# Mutating a minibinder against a bacterial bifunctional nuclease family protein

The target was a bacterial bifunctional nuclease family protein, possibly a single domain of it.

Target sequence: MKLKKVNVYQLATDIVTDDAVVILKEENGSSILPIIIGHFEASSIAIALEKLKIERPMTHDLIKNILETLGIKIQKIVITELKGSTYYATIYLQKDEKLFEIDARPSDSIAIAVRTGSPIYVNESLLQNIPIVEYSEKSHEVKSISSLPEDEEKEKFKQFLEKIKPTDFIKFFQEEQKKEDKEERDE

Starting binder sequence: GMSREEIAKKALEEAKKEVKKMYEEDPEVFKSGIPPIIYQYPYLNKLLVEKGEEPLSFDEYLELIR

Modelled complex:
Amino acid sequence: MKLKKVNVYQLATDIVTDDAVVILKEENGSSILPIIIGHFEASSIAIALEKLKIERPMTHDLIKNILETLGIKIQKIVITELKGSTYYATIYLQKDEKLFEIDARPSDSIAIAVRTGSPIYVNESLLQNIPIVEYSEKSHEVKSISSLPEDEEKEKFKQFLEKIKPTDFIKFFQEEQKKEDKEERDE
Amino acid sequence: GMSREEIAKKALEEAKKEVKKMYEEDPEVFKSGIPPIIYQYPYLNKLLVEKGEEPLSFDEYLELIR
């Protein structure tokens, strides 16, 4: 398993599903790994990233405090695999000369790693290229989709783009332009 | 007259509706483990370019949906 170091790039809400998403980005690269996570875990990550001060330790602060009190160091966390739609992570711990591996959700692993300054790695096979759509000015058509991993995946994604019907979008902008033109003229 | 920002916000609303509809009707188009919000980006840019606007960078897109 080849590992790549990543950092938390951004937190977002997926407006289609209303899920929280953490976006990890390859250090010194352009590949990403977006992971759907729970809202509470997303808030925990956001608090740590923004360095917000809170009165009482949150769950992930409590875990950090327990590890520190017991003399346990986090060596790294690793996001190891995707089984179905579920990502798996492992927290690598060290106490004295002994090493330990703890199964964990990526969200919890990331929340702890950000608080402890621990490095985050992902299995290279999980990294995704950002989808890029090239547009031909002359034909008003999509030229290529250069960031998809496979020819079959590119064809499916092209079919996805073709199924999106821009007619309502164009009609909506035409109606908005008419309103603005009328309002300016009447004034 | 609409600003590029106003056009992008309206394109985003349309992209959300269409991606949600496709997610519900034909989920096989979506790669497992990739959230629909990632698929909204290329569709939004297709709509912007068709309207004569420059596409958003991925960073600009993430700020728009933040």

All structures and binding outcomes here are predictions, with no experimental measurements behind them.

## K51→L + E54→K

The first variant changed binder K51, in helix 2, and E54, in the following loop. The starting design could not be placed reliably on the target, so neither had contacts to assign. The variant was predicted to bind more tightly and became the template, the design on which further mutations were made.

L51 lay against target I170 and F173, while K54 found no lasting partner. Leucine plausibly suited this nonpolar patch better than a charged lysine, although the two mutations were not tested separately.

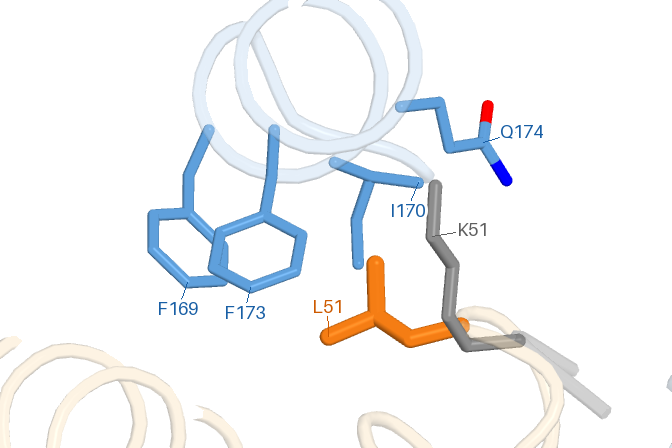
Binder K51→L beside target F169, I170, F173 and Q174, with the old side chain gray, the new one orange and target residues blue. Throughout, dashed lines are the polar contacts of just the one model drawn; the description keeps to bonds found in a majority of the models.

## Q40→V + G52→N

Binder Q40, in helix 2, had grazed target V16, and loop residue G52 had just reached target H140. With both replaced, the modelled interaction got stronger, and the pair was carried forward.

V40 brushed target I15 and V16, and N52 brushed target S139 and H140. Elsewhere, binder K31 gained a hydrogen bond to target Q128, and binder V49 and I65 settled against target V142 and I15, respectively, while backbone hydrogen bonds to target E180 and Q10 disappeared. With such light contacts at the mutated sites, the benefit may have come from a wider adjustment of the fit.

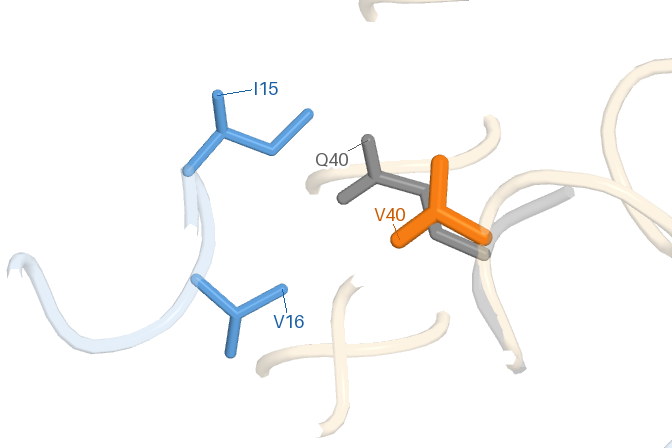
Binder Q40→V near target I15 and V16.

## P55→G + D59→E

In the template, loop residue P55 rested on target Y135, and D59, in helix 3, hydrogen-bonded to target Y9. Changing them was computed to be unfavorable, so the template stood.

E59 formed a salt bridge with target K25 instead, but G55 had no persistent contact, and packing was lost at target I164 and F160. The new charge pair apparently did not make up for these losses, and glycine may also have loosened the loop.

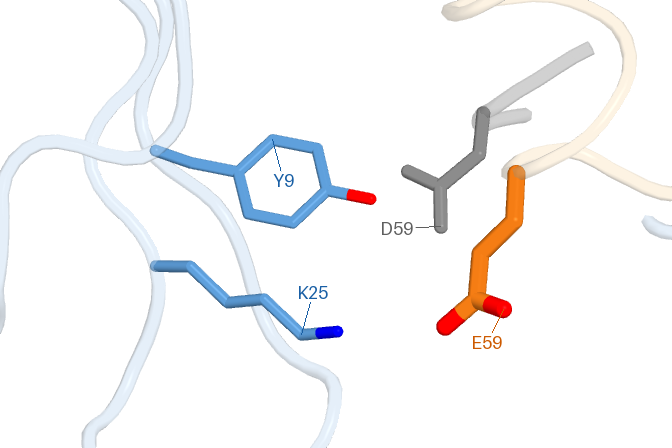
Binder D59→E with target Y9 and K25.

## K46→M + L62→Y

Binder K46, in helix 2, had touched target V142 and hydrogen-bonded to the backbone of target L161. L62, in helix 3, had nestled among target strand residues Y9, Q10 and I23. Predicted binding was far weaker for this variant, which was dropped.

M46 touched target L161 but could not donate the hydrogen bond. Y62 contacted target Q10 and A12, leaving Y9 and I23. The aromatic ring may have been too bulky for the leucine's site, though either mutation could have contributed.

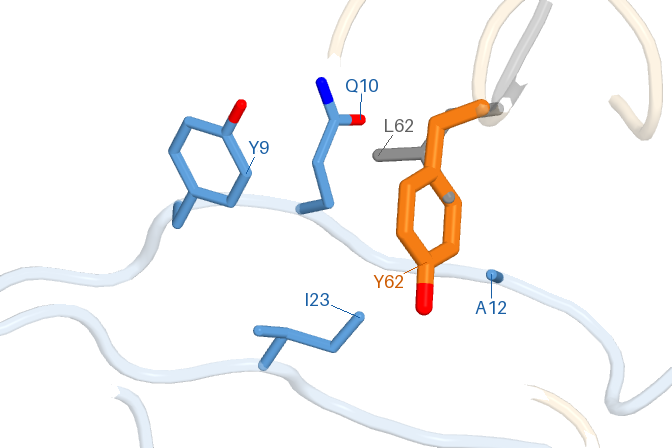
Binder L62→Y among target Y9, Q10, A12 and I23.

## E28→K + Y41→V

Binder loop residue E28 had made glancing contact with target K156, while Y41, in helix 2, lay against target P131. The variant was predicted to bind more weakly and was not kept.

K28 had no steady partner, V41 hardly reached target P131, and binder Y43 lost its packing on target L161. Valine probably could not cover the proline as an aromatic ring did, and a positive charge near target K156 may have added to the cost.

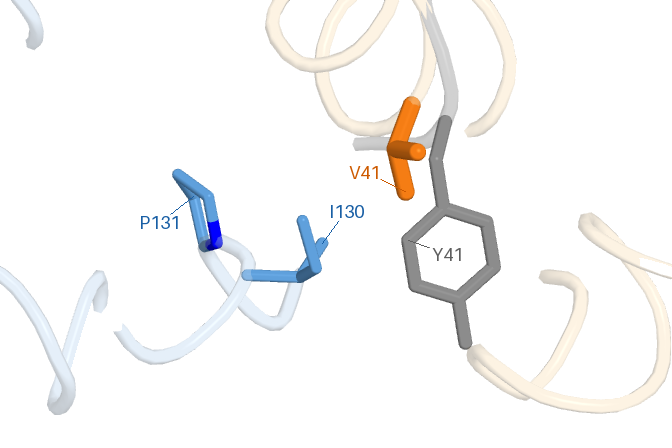
Binder Y41→V next to target I130 and P131.

## V49→T

Binder V49, in helix 2, had sat against target Y135, H140, E141 and V142. Its mutation to threonine was predicted to be neutral, and valine stayed in the template.

T49 retained only target Y135, which binder K46 now touched as well. Threonine's similar shape may have helped, but the thinner contacts did not explain the unchanged result.

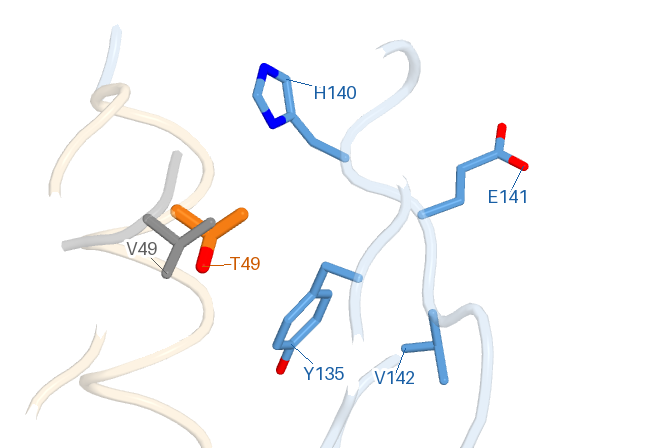
Binder V49→T with target Y135, H140, E141 and V142.

## M2→I + Y23→F

Near the binder's N terminus, M2 had leaned on target F173 and made a backbone hydrogen bond to target Q177. Y23, in helix 1, had packed against target T17. Predicted binding stayed about the same, and neither mutation was adopted.

I2 touched target F173 and E176, with its backbone now bonded to target E180, while F23 only skimmed target T17. Both conservative swaps seemed to be tolerated, unless their effects cancelled.

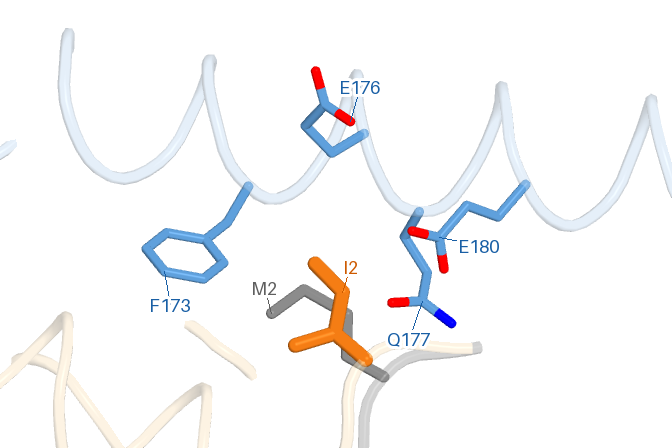
Binder M2→I alongside target F173, E176, Q177 and E180.

## N45→R

Binder N45, in helix 2, had fitted against target V133. Arginine here was predicted to be deleterious, leaving the template as it was.

R45 made only faint contact with target I132, V133 and Y135. Although some packing appeared elsewhere, binder P42 came away from target P131, and binder V49 from target E141. The long, charged side chain probably fitted this largely nonpolar stretch less well than compact asparagine.

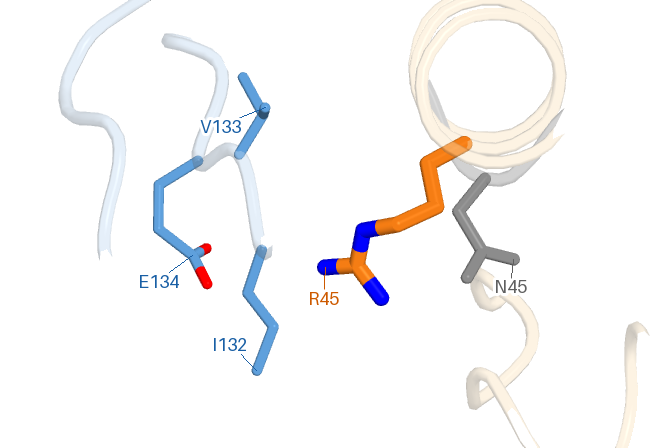
Binder N45→R near target I132, V133 and E134.

## K10→I + S32→Y

Binder K10, in helix 1, had contacted target F173, and loop residue S32 had hydrogen-bonded to the backbone of target G84. The modelled interaction got weaker, and the pair was set aside.

I10 touched target F169 and F173, while Y32 turned to target E153 and K156. The bond to G84 was gone, as were those from binder K31 to target Q128 and from binder G33 to target Y87. A large ring may have disrupted the loop's polar contacts, though its effect was not separated from that of I10.

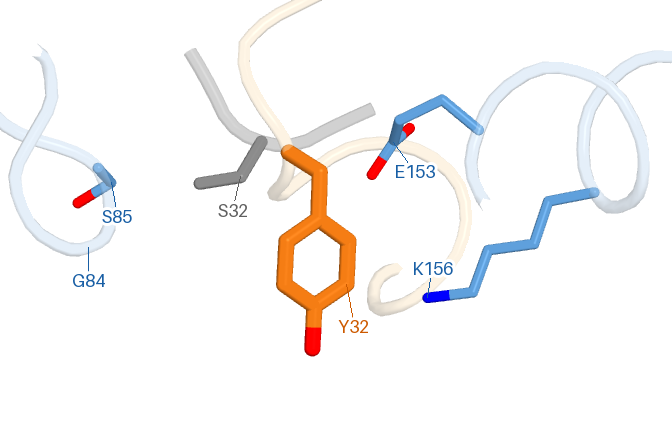
Binder S32→Y with target G84, S85, E153 and K156.

## L51→K + I65→V

This variant restored lysine at binder position 51, where leucine had covered target I170 and F173. It also shortened I65, in helix 3, which had touched target I15. The combination was computed to be unfavorable and was discarded.

Neither new residue held a stable contact with the target. This was consistent with a role for leucine in the first variant's gain, although losing the contact with target I15 could also have mattered.

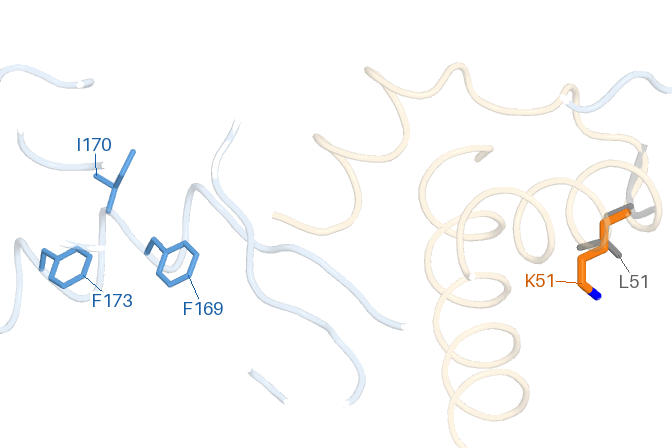
Binder L51→K beside target F169, I170 and F173.

## M2→Q + V29→I

Both mutations fell in binder loops, where M2 had contacted target F173 and Q177, and V29 had rested on target F160. Predicted binding was essentially unchanged, so the template was retained.

Q2 preserved those contacts, added a side-chain hydrogen bond to target Q177 and reached target E180. I29 touched target F160 and K163. Packing lost along binder helix 2, at Y43, N45 and V49, may have offset the additions.

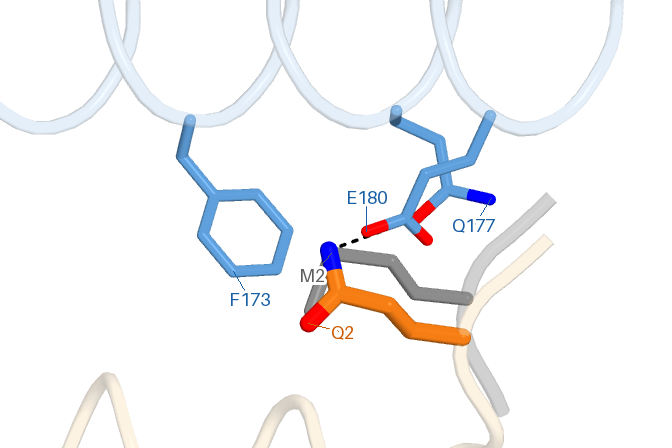
Binder M2→Q near target F173, Q177 and E180.

## E18→D + L62→D

Aspartate replaced both binder E18, which lay in helix 1 against target I164, and L62, which contacted target Y9, Q10 and I23. This variant was predicted to bind much more weakly and went no further.

D18 still reached target I164, but D62 kept only a slight touch on target Q10. The binder's loop also lost its hydrogen bonds to target G84 and Y87. A short, charged side chain in place of leucine's nonpolar packing seemed the likelier cause.

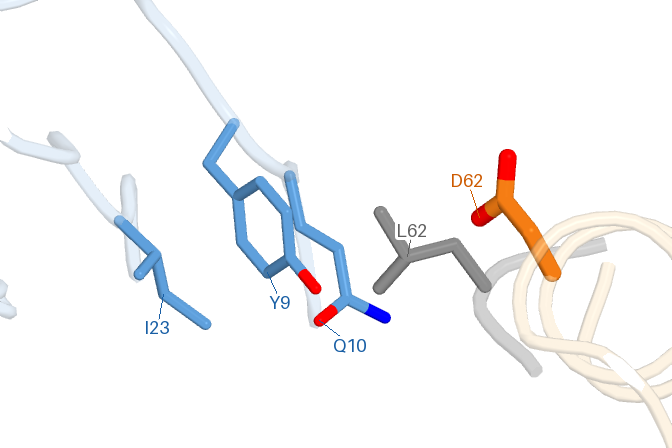
Binder L62→D with target Y9, Q10 and I23.

## I38→M + E53→Q

Binder I38, in helix 2, had touched target P34 and P131, whereas loop residue E53 had no regular partner. Together the mutations were predicted to be beneficial, and both entered the template.

M38 kept target P34 and exchanged P131 for I32, while Q53 remained unengaged. Binder N52 now packed against target H140, though binder K46 lost its bond to the target L161 backbone. Flexible methionine may have fitted the nonpolar strand surface better, but removing the charge at position 53 could also have helped.

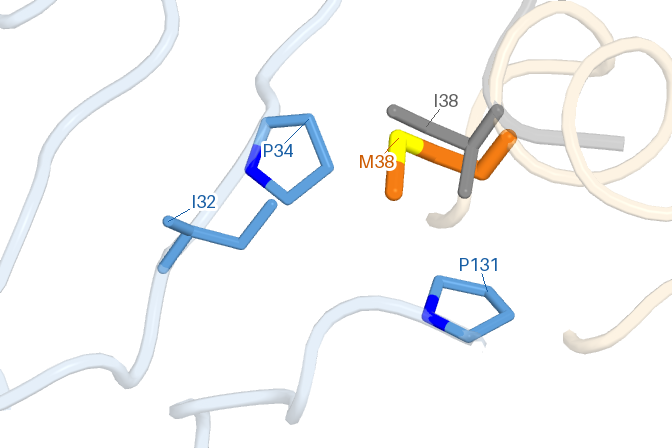
Binder I38→M among target I32, P34 and P131.

## E14→G + L62→Q

In the updated template, E14 of helix 1 lay against target F169, and L62 still contacted target Y9, Q10 and I23. Replacing them was computed to be strongly unfavorable, and neither mutation was kept.

The binder could no longer be placed with confidence, so there were no new contacts to read. Glycine may have destabilized helix 1. Still, every variant that replaced L62 fared far worse, each with a different accompanying mutation, which pointed to the leucine without isolating it.

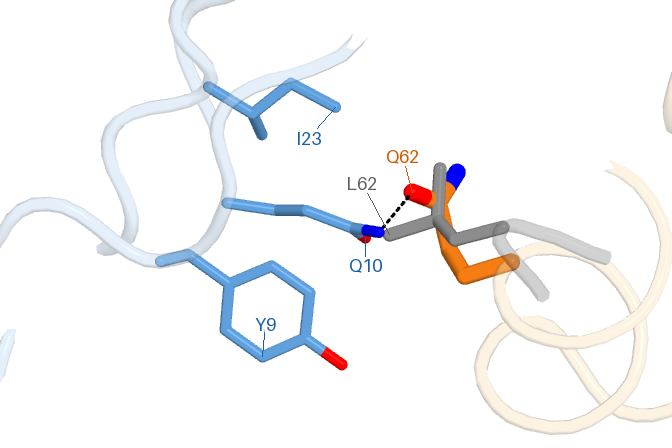
Binder L62→Q shown with target Y9, Q10 and I23.

## K20→I

Binder K20, in helix 1, had lain against target V16. With isoleucine there, the modelled interaction was about as strong as before, and the template kept its lysine.

I20 also touched target V16, while binder Y23 lost its packing on target T17 and binder K31 its hydrogen bond to target Q128. Lysine's hydrocarbon stem probably already supplied what this contact needed.

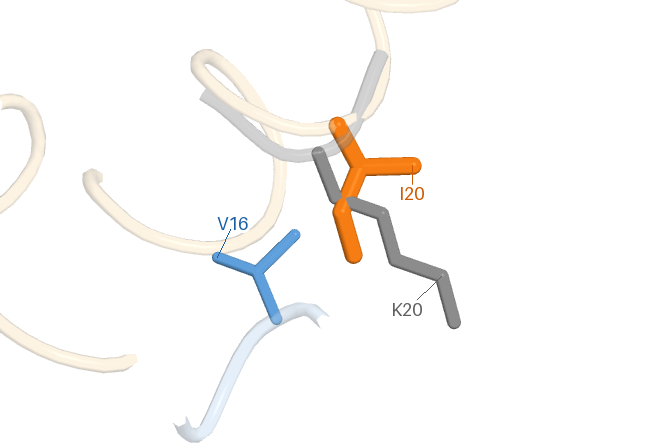
Binder K20→I next to target V16.

## I37→M

Near the start of binder helix 2, I37 had touched target D14 and made a backbone hydrogen bond to it. Predicted binding was stronger with methionine, and the mutation was kept.

M37 preserved both interactions and extended to target A12 and V21. Binder V40 closed onto target I15, although binder V29 left target F160. The longer, unbranched side chain probably reached nonpolar strand surface that isoleucine could not.

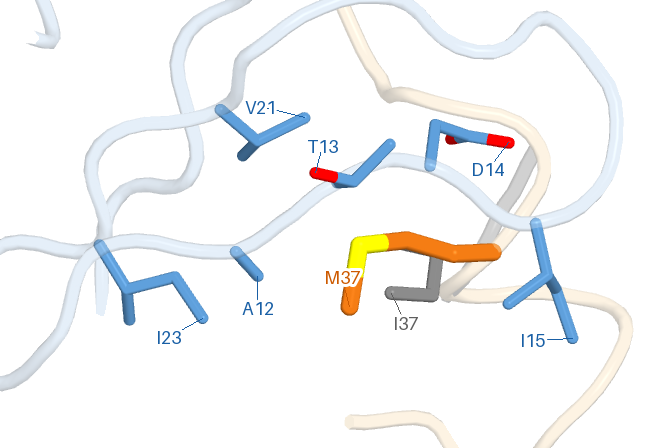
Binder I37→M with target A12, T13, D14, I15, V21 and I23.

## The final design

The I37→M variant was the best overall, carrying I37→M + I38→M + Q40→V + K51→L + G52→N + E53→Q + E54→K. It was predicted to bind far more tightly than the starting design, and its interface was modelled with confidence.

Final binder sequence: GMSREEIAKKALEEAKKEVKKMYEEDPEVFKSGIPPMMYVYPYLNKLLVELNQKPLSFDEYLELIR

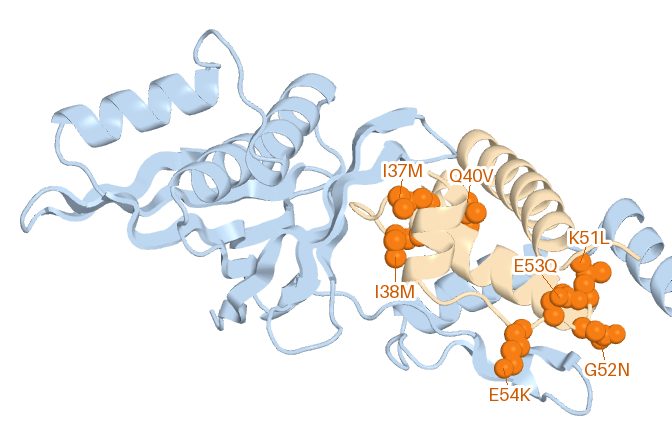
The whole final complex, with the target pale blue, the binder pale orange and side chains that differ from the start as orange spheres.

## What the predictions favor

The predictions favor nonpolar side chains fitted to the target's strands. Methionine at binder position 37, reaching target A12 and V21, was the only improvement isolated by a single mutation. Methionine at 38 appears to suit target I32 and P34, and leucine at 62 looks especially worth keeping against target Q10 and I23. Binder P35 and F58 also covered the strands but were never varied.

Elsewhere, the favored binder has L51 against target I170 and F173, aromatic Y41 over target P131, compact N45 at target V133, P55 on target Y135 and I65 on target I15. Small residues at binder positions 32 and 33 supply hydrogen bonds to target G84 and Y87. Most of these preferences are inferred from paired mutations. Binder positions 2, 20, 23, 29 and 49 tolerated the substitutions tried, without predicted gain.

The predictions argue against arginine at 45 and, with the caution due to paired mutations, against tyrosine, aspartate or glutamine at 62, lysine at 51, a bulky ring at 32, and smaller side chains at 41, 55 or 65. An added salt bridge or hydrogen bond was not enough to improve predicted binding in variants that also gave up packing at several sites.